Mutating a minibinder against a STAS/SEC14 domain-containing protein

The target is a STAS/SEC14 domain-containing protein from Leeuwenhoekiella, with the sequence: MGLRFFELGDKVLGFVATSKVNEQILEEVHEELEKRLKQHDKIRVYCENASGLPMSFKATMEDLLFKMKYKDRFEKIAIVSDTYSDKLRTKAECTFVRSQCHFFKCHNRTEALQWVSS

The starting design is a minibinder of 94 residues: DDDEDDDDDDSKDAAKEAKKILKKLEKAPDNDDDLSDAFLELVIVAKKFPSSKSFQDLLEKGIKELLKKKQSEAKEVLKEFLKELLKVLKKDSD

The predicted pose of the binder on its target:
Amino acid sequence: MGLRFFELGDKVLGFVATSKVNEQILEEVHEELEKRLKQHDKIRVYCENASGLPMSFKATMEDLLFKMKYKDRFEKIAIVSDTYSDKLRTKAECTFVRSQCHFFKCHNRTEALQWVSS
Amino acid sequence: DDDEDDDDDDSKDAAKEAKKILKKLEKAPDNDDDLSDAFLELVIVAKKFPSSKSFQDLLEKGIKELLKKKQSEAKEVLKEFLKELLKVLKKDSD
Repeated sequence: MGLRFFELGDKVLGFVATSKVNEQILEEVHEELEKRLKQHDKIRVYCENASGLPMSFKATMEDLLFKMKYKDRFEKIAIVSDTYSDKLRTKAECTFVRSQCHFFKCHNRTEALQWVSS
Repeated sequence: DDDEDDDDDDSKDAAKEAKKILKKLEKAPDNDDDLSDAFLELVIVAKKFPSSKSFQDLLEKGIKELLKKKQSEAKEVLKEFLKELLKVLKKDSD
């Protein structure tokens, strides 16, 4: 399995992908986010792509739809990745969400965790 | 150059940037990464427009259509979607 979950207290739901993020992996991410949205009006999210590979085309489109659907339900979003495609995706998704939304390189993951938790 | 967002006619410049993205897509090999990047660049360009609600509805429809298609069809669907976006962008500039 190429996806790991973690929580930082009650505030942050985190994900680390160690293989290419395809539509199946992203659906797992989205399902966990939706469970938390049943309990909270707004959530904070940390998503790390540690695979070094861009997300699949369909996963990218599905994530855009997810962010559009839940545009008012995020407080902070940290995306951690070394891929150019994930930087573009973060920029695109930041136009939809009303939250603070930031991209970090993987070597700055400690900074990303601190930011999303503050 | 193309990294700067200090133009004074956002609608015309976004339409020009969208055309550049379409040309880039036509030259690029058919693969997931190039298709994703082209679409994402278009979304970023379009955020510069004041009528984002009509664009957002069109974008959602386009994404749903792309998700229904085979990868072999996705490039042509994306091209048609870009052409429709260009029409919306020109209407918003007028």

All structures and binding outcomes described here are predicted by a computer model, and none has been measured.

Round 1 introduces I63F in binder helix 3, where the isoleucine rests against target M61, L64 and L65. Predicted binding is reduced. The phenylalanine reaches target M68 but leaves M61, and although nearby binder residues gain contacts, the ring probably fits this patch less well.

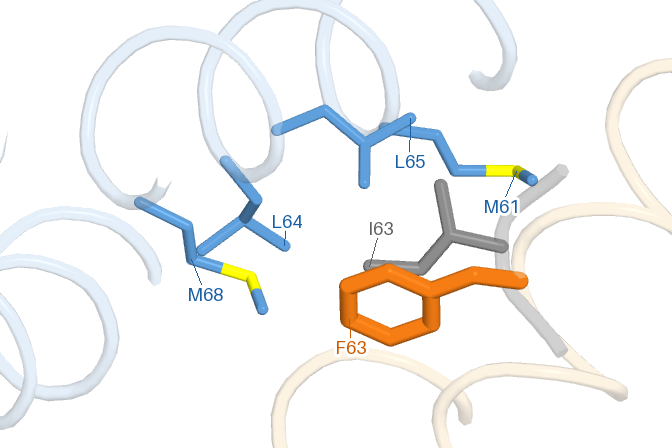
I63F beside target M61, L64, L65 and M68, with the old side chain gray, the new one orange and target residues blue. The close-ups each come from a single predicted structure, whose polar contacts are dashed; the description keeps to bonds found in a majority of the models.

Round 2 combines S36N, L40Y and E60S. Binder S36 grazes target S56, F57 and T60; L40 lies against target T60, L64, L88 and R89; and E60 meets target L65 and M68. Predicted binding is essentially unchanged, so the starting design remains the current lead. N36 hydrogen-bonds to target T60 and the M55 backbone, Y40 trades target L64 for A92, and S60 retains little contact. Gains and losses may cancel.

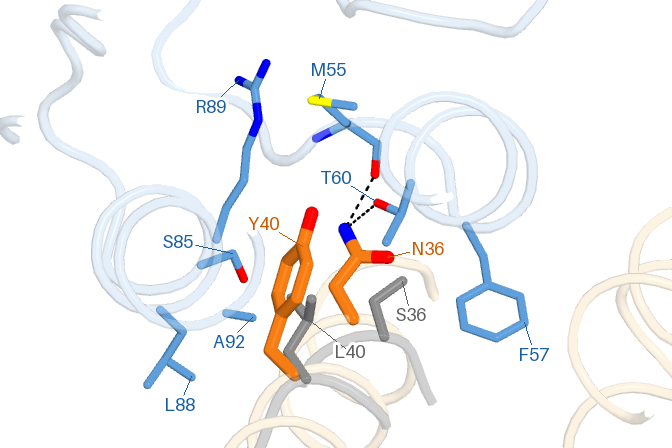
L40Y and S36N with target M55, F57, T60, L88, R89 and A92.

Round 3 places L35W, S36G and D37G in helix 2. Binder L35 touches target F57, S36 skims the same region, and D37 contacts target L88 and hydrogen-bonds to S85. Predicted affinity is far lower. The model cannot place the binder reliably; adjacent glycines may destabilize the helix, or the tryptophan may be too large.

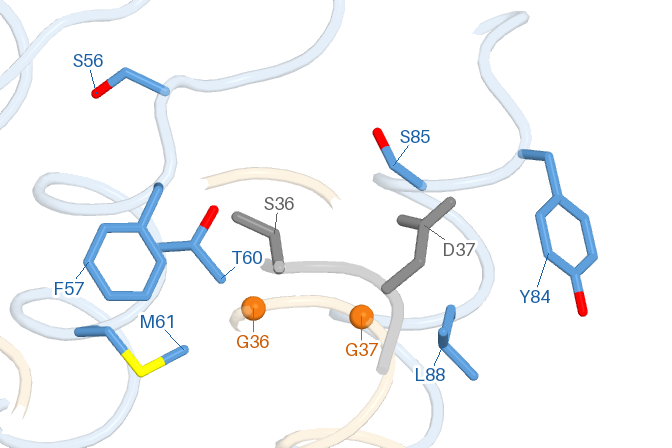
D37G and S36G with target F57, T60, S85 and L88.

Round 4 tests K64A, shortening a lysine that leans on target L65. By the model, this design is less likely to bind. Alanine makes no lasting contact, suggesting that the hydrocarbon stem of the lysine usefully covers that leucine.

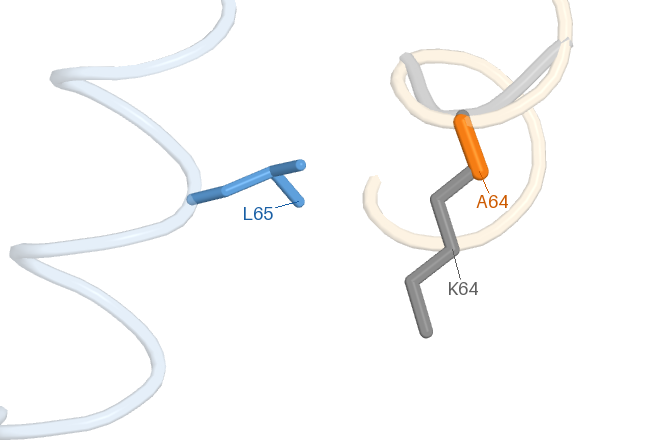
K64A beside target L65.

Round 5 brings I44H, E60K and I63T. Binder I44 touches target L88, K91 and A92, while E60 and I63 together cover target M61, L64, L65 and M68. Predicted affinity is lower. H44 keeps only target K91, K60 keeps only M68, and T63 loses L64. Polar replacements for the isoleucines plausibly suit this oily surface poorly, though no single mutation can be blamed.

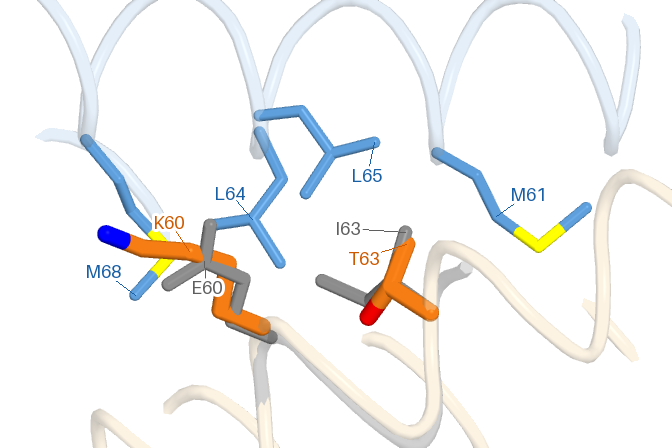
I63T and E60K with target M61, L64, L65 and M68.

Round 6 makes D37T, L40A and E60D, altering the hydrogen-bond partner of target S85, the leucine between target T60 and L88, and the glutamate against target L65 and M68. Predicted binding is reduced. A40 reaches only target L88, and T37 and D60 scarcely meet their former partners, so the new side chains probably leave the interface underfilled.

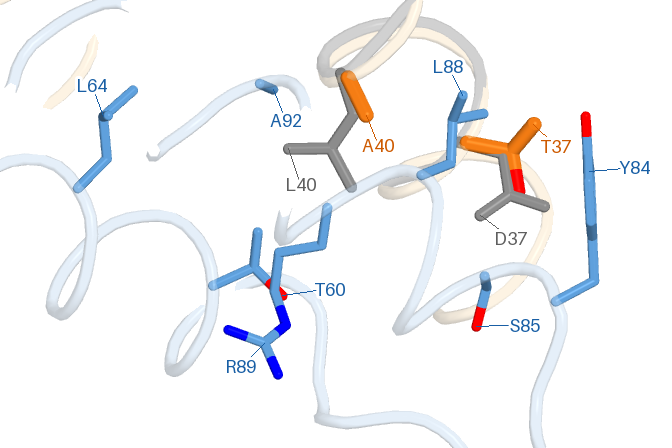
L40A and D37T with target T60, L64, S85, L88 and R89.

Round 7 tries I63Y at the isoleucine facing target M61, L64 and L65. The model finds this design far less likely to bind and settles on no dependable complex. Together with I63F, this suggests a site too tight for a ring, with burial of the hydroxyl perhaps adding a penalty.

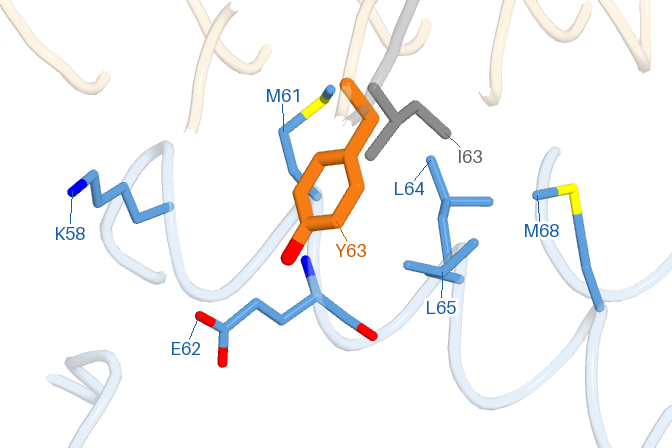
I63Y among target M61, E62, L64, L65 and M68.

Round 8 introduces L35F, Q56E and L66Y. Both binder leucines touch target F57, while Q56 only brushes target M68, K71 and F96. Predicted binding is improved, and this design becomes the current lead. F35 and Y66 both contact target F57, with Y66 extending to M61, and E56 forms a salt bridge with target K71 while resting on F96. Aromatic packing and charge pairing may both help, but their effects are not separated.

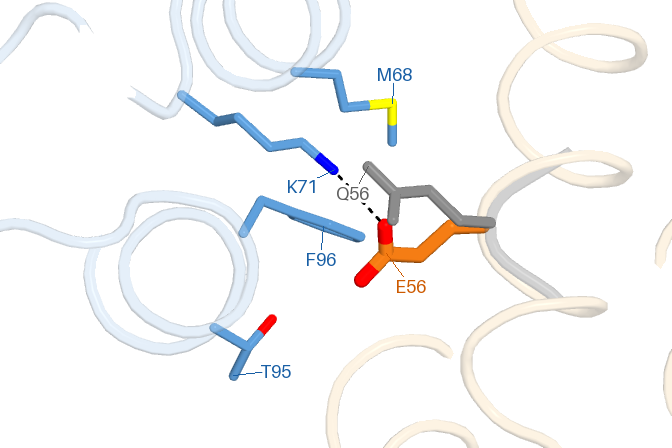
Q56E with target M68, K71, T95 and F96.

Round 9 applies S36N, L40Y and F55H. In the current lead, S36 touches target F57, L40 meets target T60, L88 and R89, and F55 grazes target F96. Predicted affinity is higher, and all three mutations are carried forward. Y40 keeps the leucine's partners, adds target F57 and hydrogen-bonds to T60; N36 stays on target F57, and H55 has no stable contact. Since S36N and L40Y brought no net gain in round 2, the difference may lie in the new background, F55H or the retention of E60.

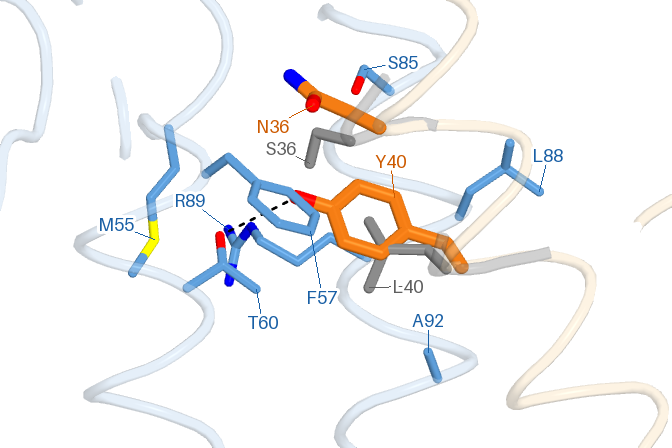
L40Y and S36N with target F57, T60, L88 and R89.

Round 10 tests K70P at a binder loop residue with no consistent target contact. Predicted binding is improved, making this the current lead. The proline does not engage the target either, so contacts do not explain the gain; it may stiffen the loop after helix 3.

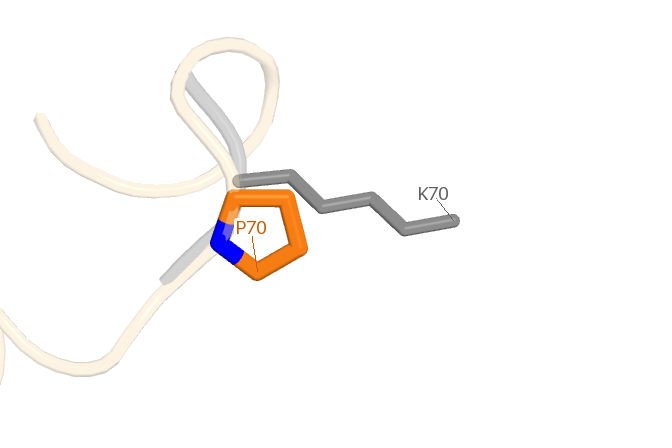
K70P, with no target residue near enough to be drawn.

Round 11 combines N36M, L67Q and L78R. Binder N36 and L78 touch target F57, and L67 sits against target K58, M61 and E62. Predicted affinity is much lower. M36 and R78 still reach target F57, but binder Y40 and K75 lose it, and Q67 makes only glancing contact. Exchanging two leucines for polar side chains probably loosens the hydrophobic packing.

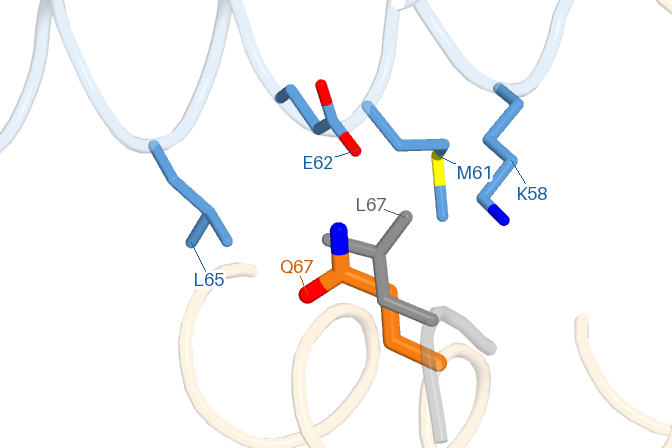
L67Q with target K58, M61, E62 and L65.

Round 12 makes E41V, E60L and Y66W. Binder E41 touches target L88, E60 touches target M68, and Y66 spans target F57, K58 and M61. Predicted binding is greatly reduced. L60 gains target L65, but V41 hardly reaches L88, W66 keeps only M61, and binder Y40 leaves F57. Poorer enclosure of target F57 is a possible cause.

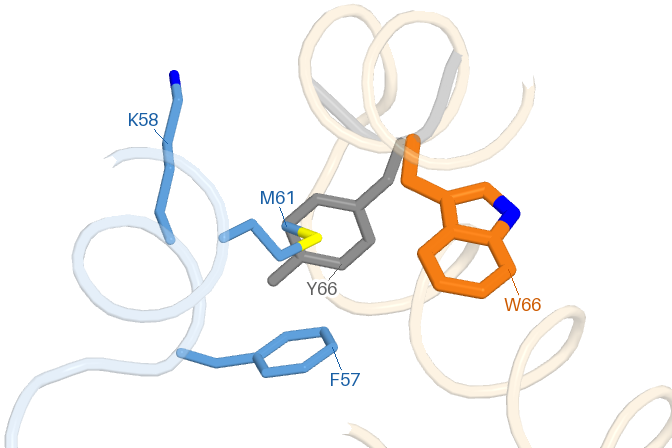
Y66W with target F57, K58 and M61.

Round 13 introduces F35H, E41A and L67W, at residues that respectively contact target F57, target L88, and target K58, M61 and E62. The design is far less likely to bind, by the model. No trustworthy arrangement emerges, so crowding by tryptophan and weaker hydrophobic packing by histidine remain conjectures.

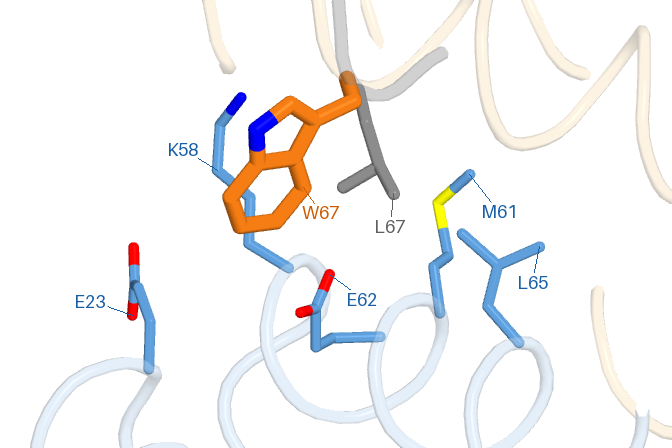
L67W with target E23, K58, M61, E62 and L65.

Round 14 brings Y40P, L67A and K75R. Binder Y40 stretches from target F57 to A92 and hydrogen-bonds to T60, L67 covers target K58, M61 and E62, and K75 touches target F57. Predicted affinity is far lower, and the binder's placement becomes uncertain. Proline probably disrupts helix 2, while alanine would leave a gap against the target.

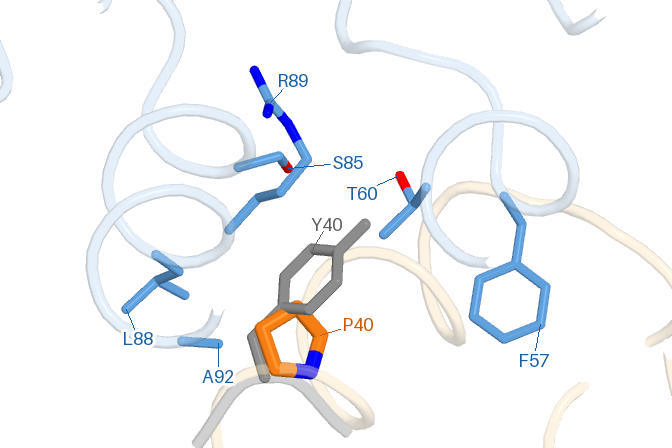
Y40P with target F57, T60, L88, R89 and A92.

Round 15 tests D33K, reversing the charge of a residue that just brushes target P54. Predicted binding is sharply reduced. K33 remains peripheral, but binder D32 gains contacts, including a salt bridge with target K20, while binder Y40 and K75 lose target F57. The reversal may shift how this end of helix 2 sits, although the contacts of K33 itself do not explain so large a loss.

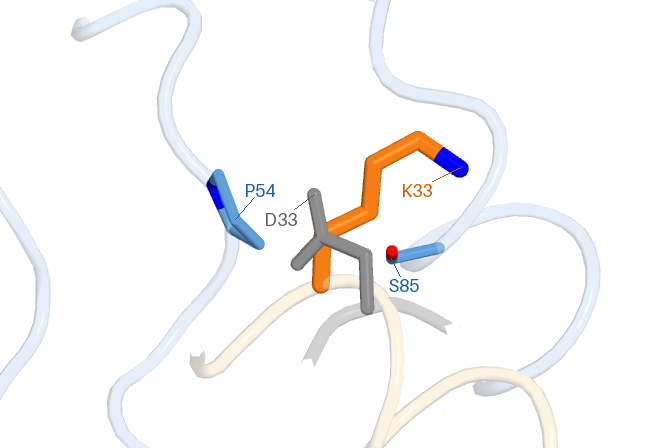
D33K beside target P54 and S85.

Round 16 applies N36Q, Y40F and K75R. All three original residues touch target F57, and Y40 also hydrogen-bonds to target T60. Predicted binding is about unchanged, and the current lead stays. F40 retains most of the tyrosine's packing but loses target F57 and the hydrogen bond, R75 disengages, and Q36 hydrogen-bonds to the backbone of target F57. Either the lost contacts are dispensable or the glutamine compensates.

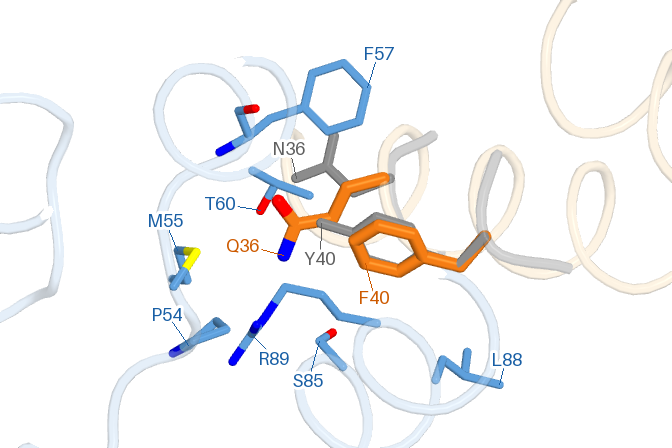
Y40F and N36Q with target F57, T60, L88 and R89.

Round 17 combines E60A, Y66H and K75E. Binder E60 meets target M68, Y66 covers target F57, K58 and M61, and K75 rests on target F57. Predicted affinity is much lower. A60 only skims the target, H66 keeps M61 alone, and E75 makes no steady contact. As with Y66W, uncovering target F57 may contribute, though neither round isolates position 66.

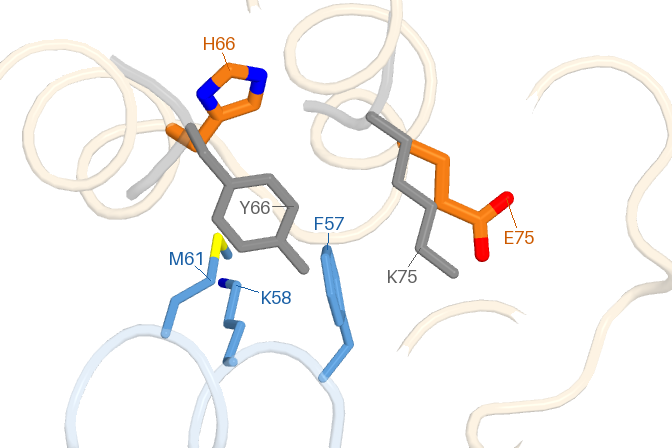
Y66H and K75E with target F57, K58 and M61.

The best design is that of round 10, carrying L35F, S36N, L40Y, F55H, Q56E, L66Y and K70P. Its predicted affinity is far higher than that of the starting design, and its interface is modelled with confidence. Its sequence is: DDDEDDDDDDSKDAAKEAKKILKKLEKAPDNDDDFNDAFYELVIVAKKFPSSKSHEDLLEKGIKEYLKKPQSEAKEVLKEFLKELLKVLKKDSD

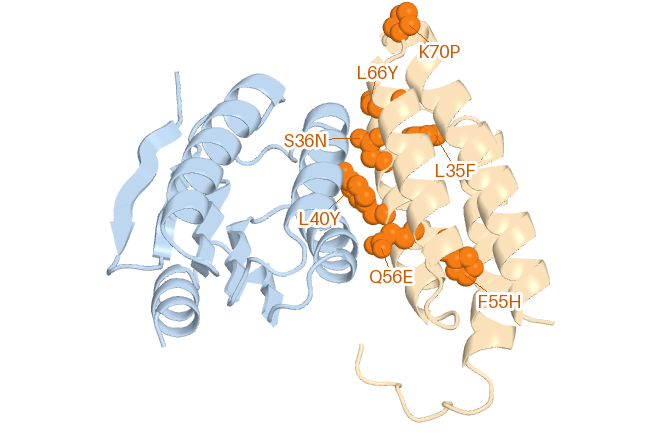
The whole final complex, with the target pale blue, the binder pale orange and side chains that differ from the start as orange spheres.

The predictions favor a binder that surrounds target F57 and covers the hydrophobic helical surface beside it. Aromatic residues at binder positions 35, 39, 40 and 66 form that enclosure, assisted by N36, K75 and L78. Position 40 appears to accept tyrosine or phenylalanine, whereas position 66 fares best with tyrosine, although both were varied only alongside other mutations. Against target M61, L64 and L65, the model prefers the medium-sized aliphatic residues I63 and L67 and the long stem of K64. Binder V43, I44 and L59 extend the hydrophobic cover to target A92 and F96. At the edges, binder D37 hydrogen-bonds to target S85 and binder E56 pairs with target K71, while proline is favored at loop position 70 without direct contact.

The predictions argue against rings at binder position 63, alanine at 64 and lysine at 33, each tested alone. With less certainty, because the mutations came in groups, they also disfavor glycine or proline within helix 2, a small residue at 40, and polar, tiny or bulky replacements for L67.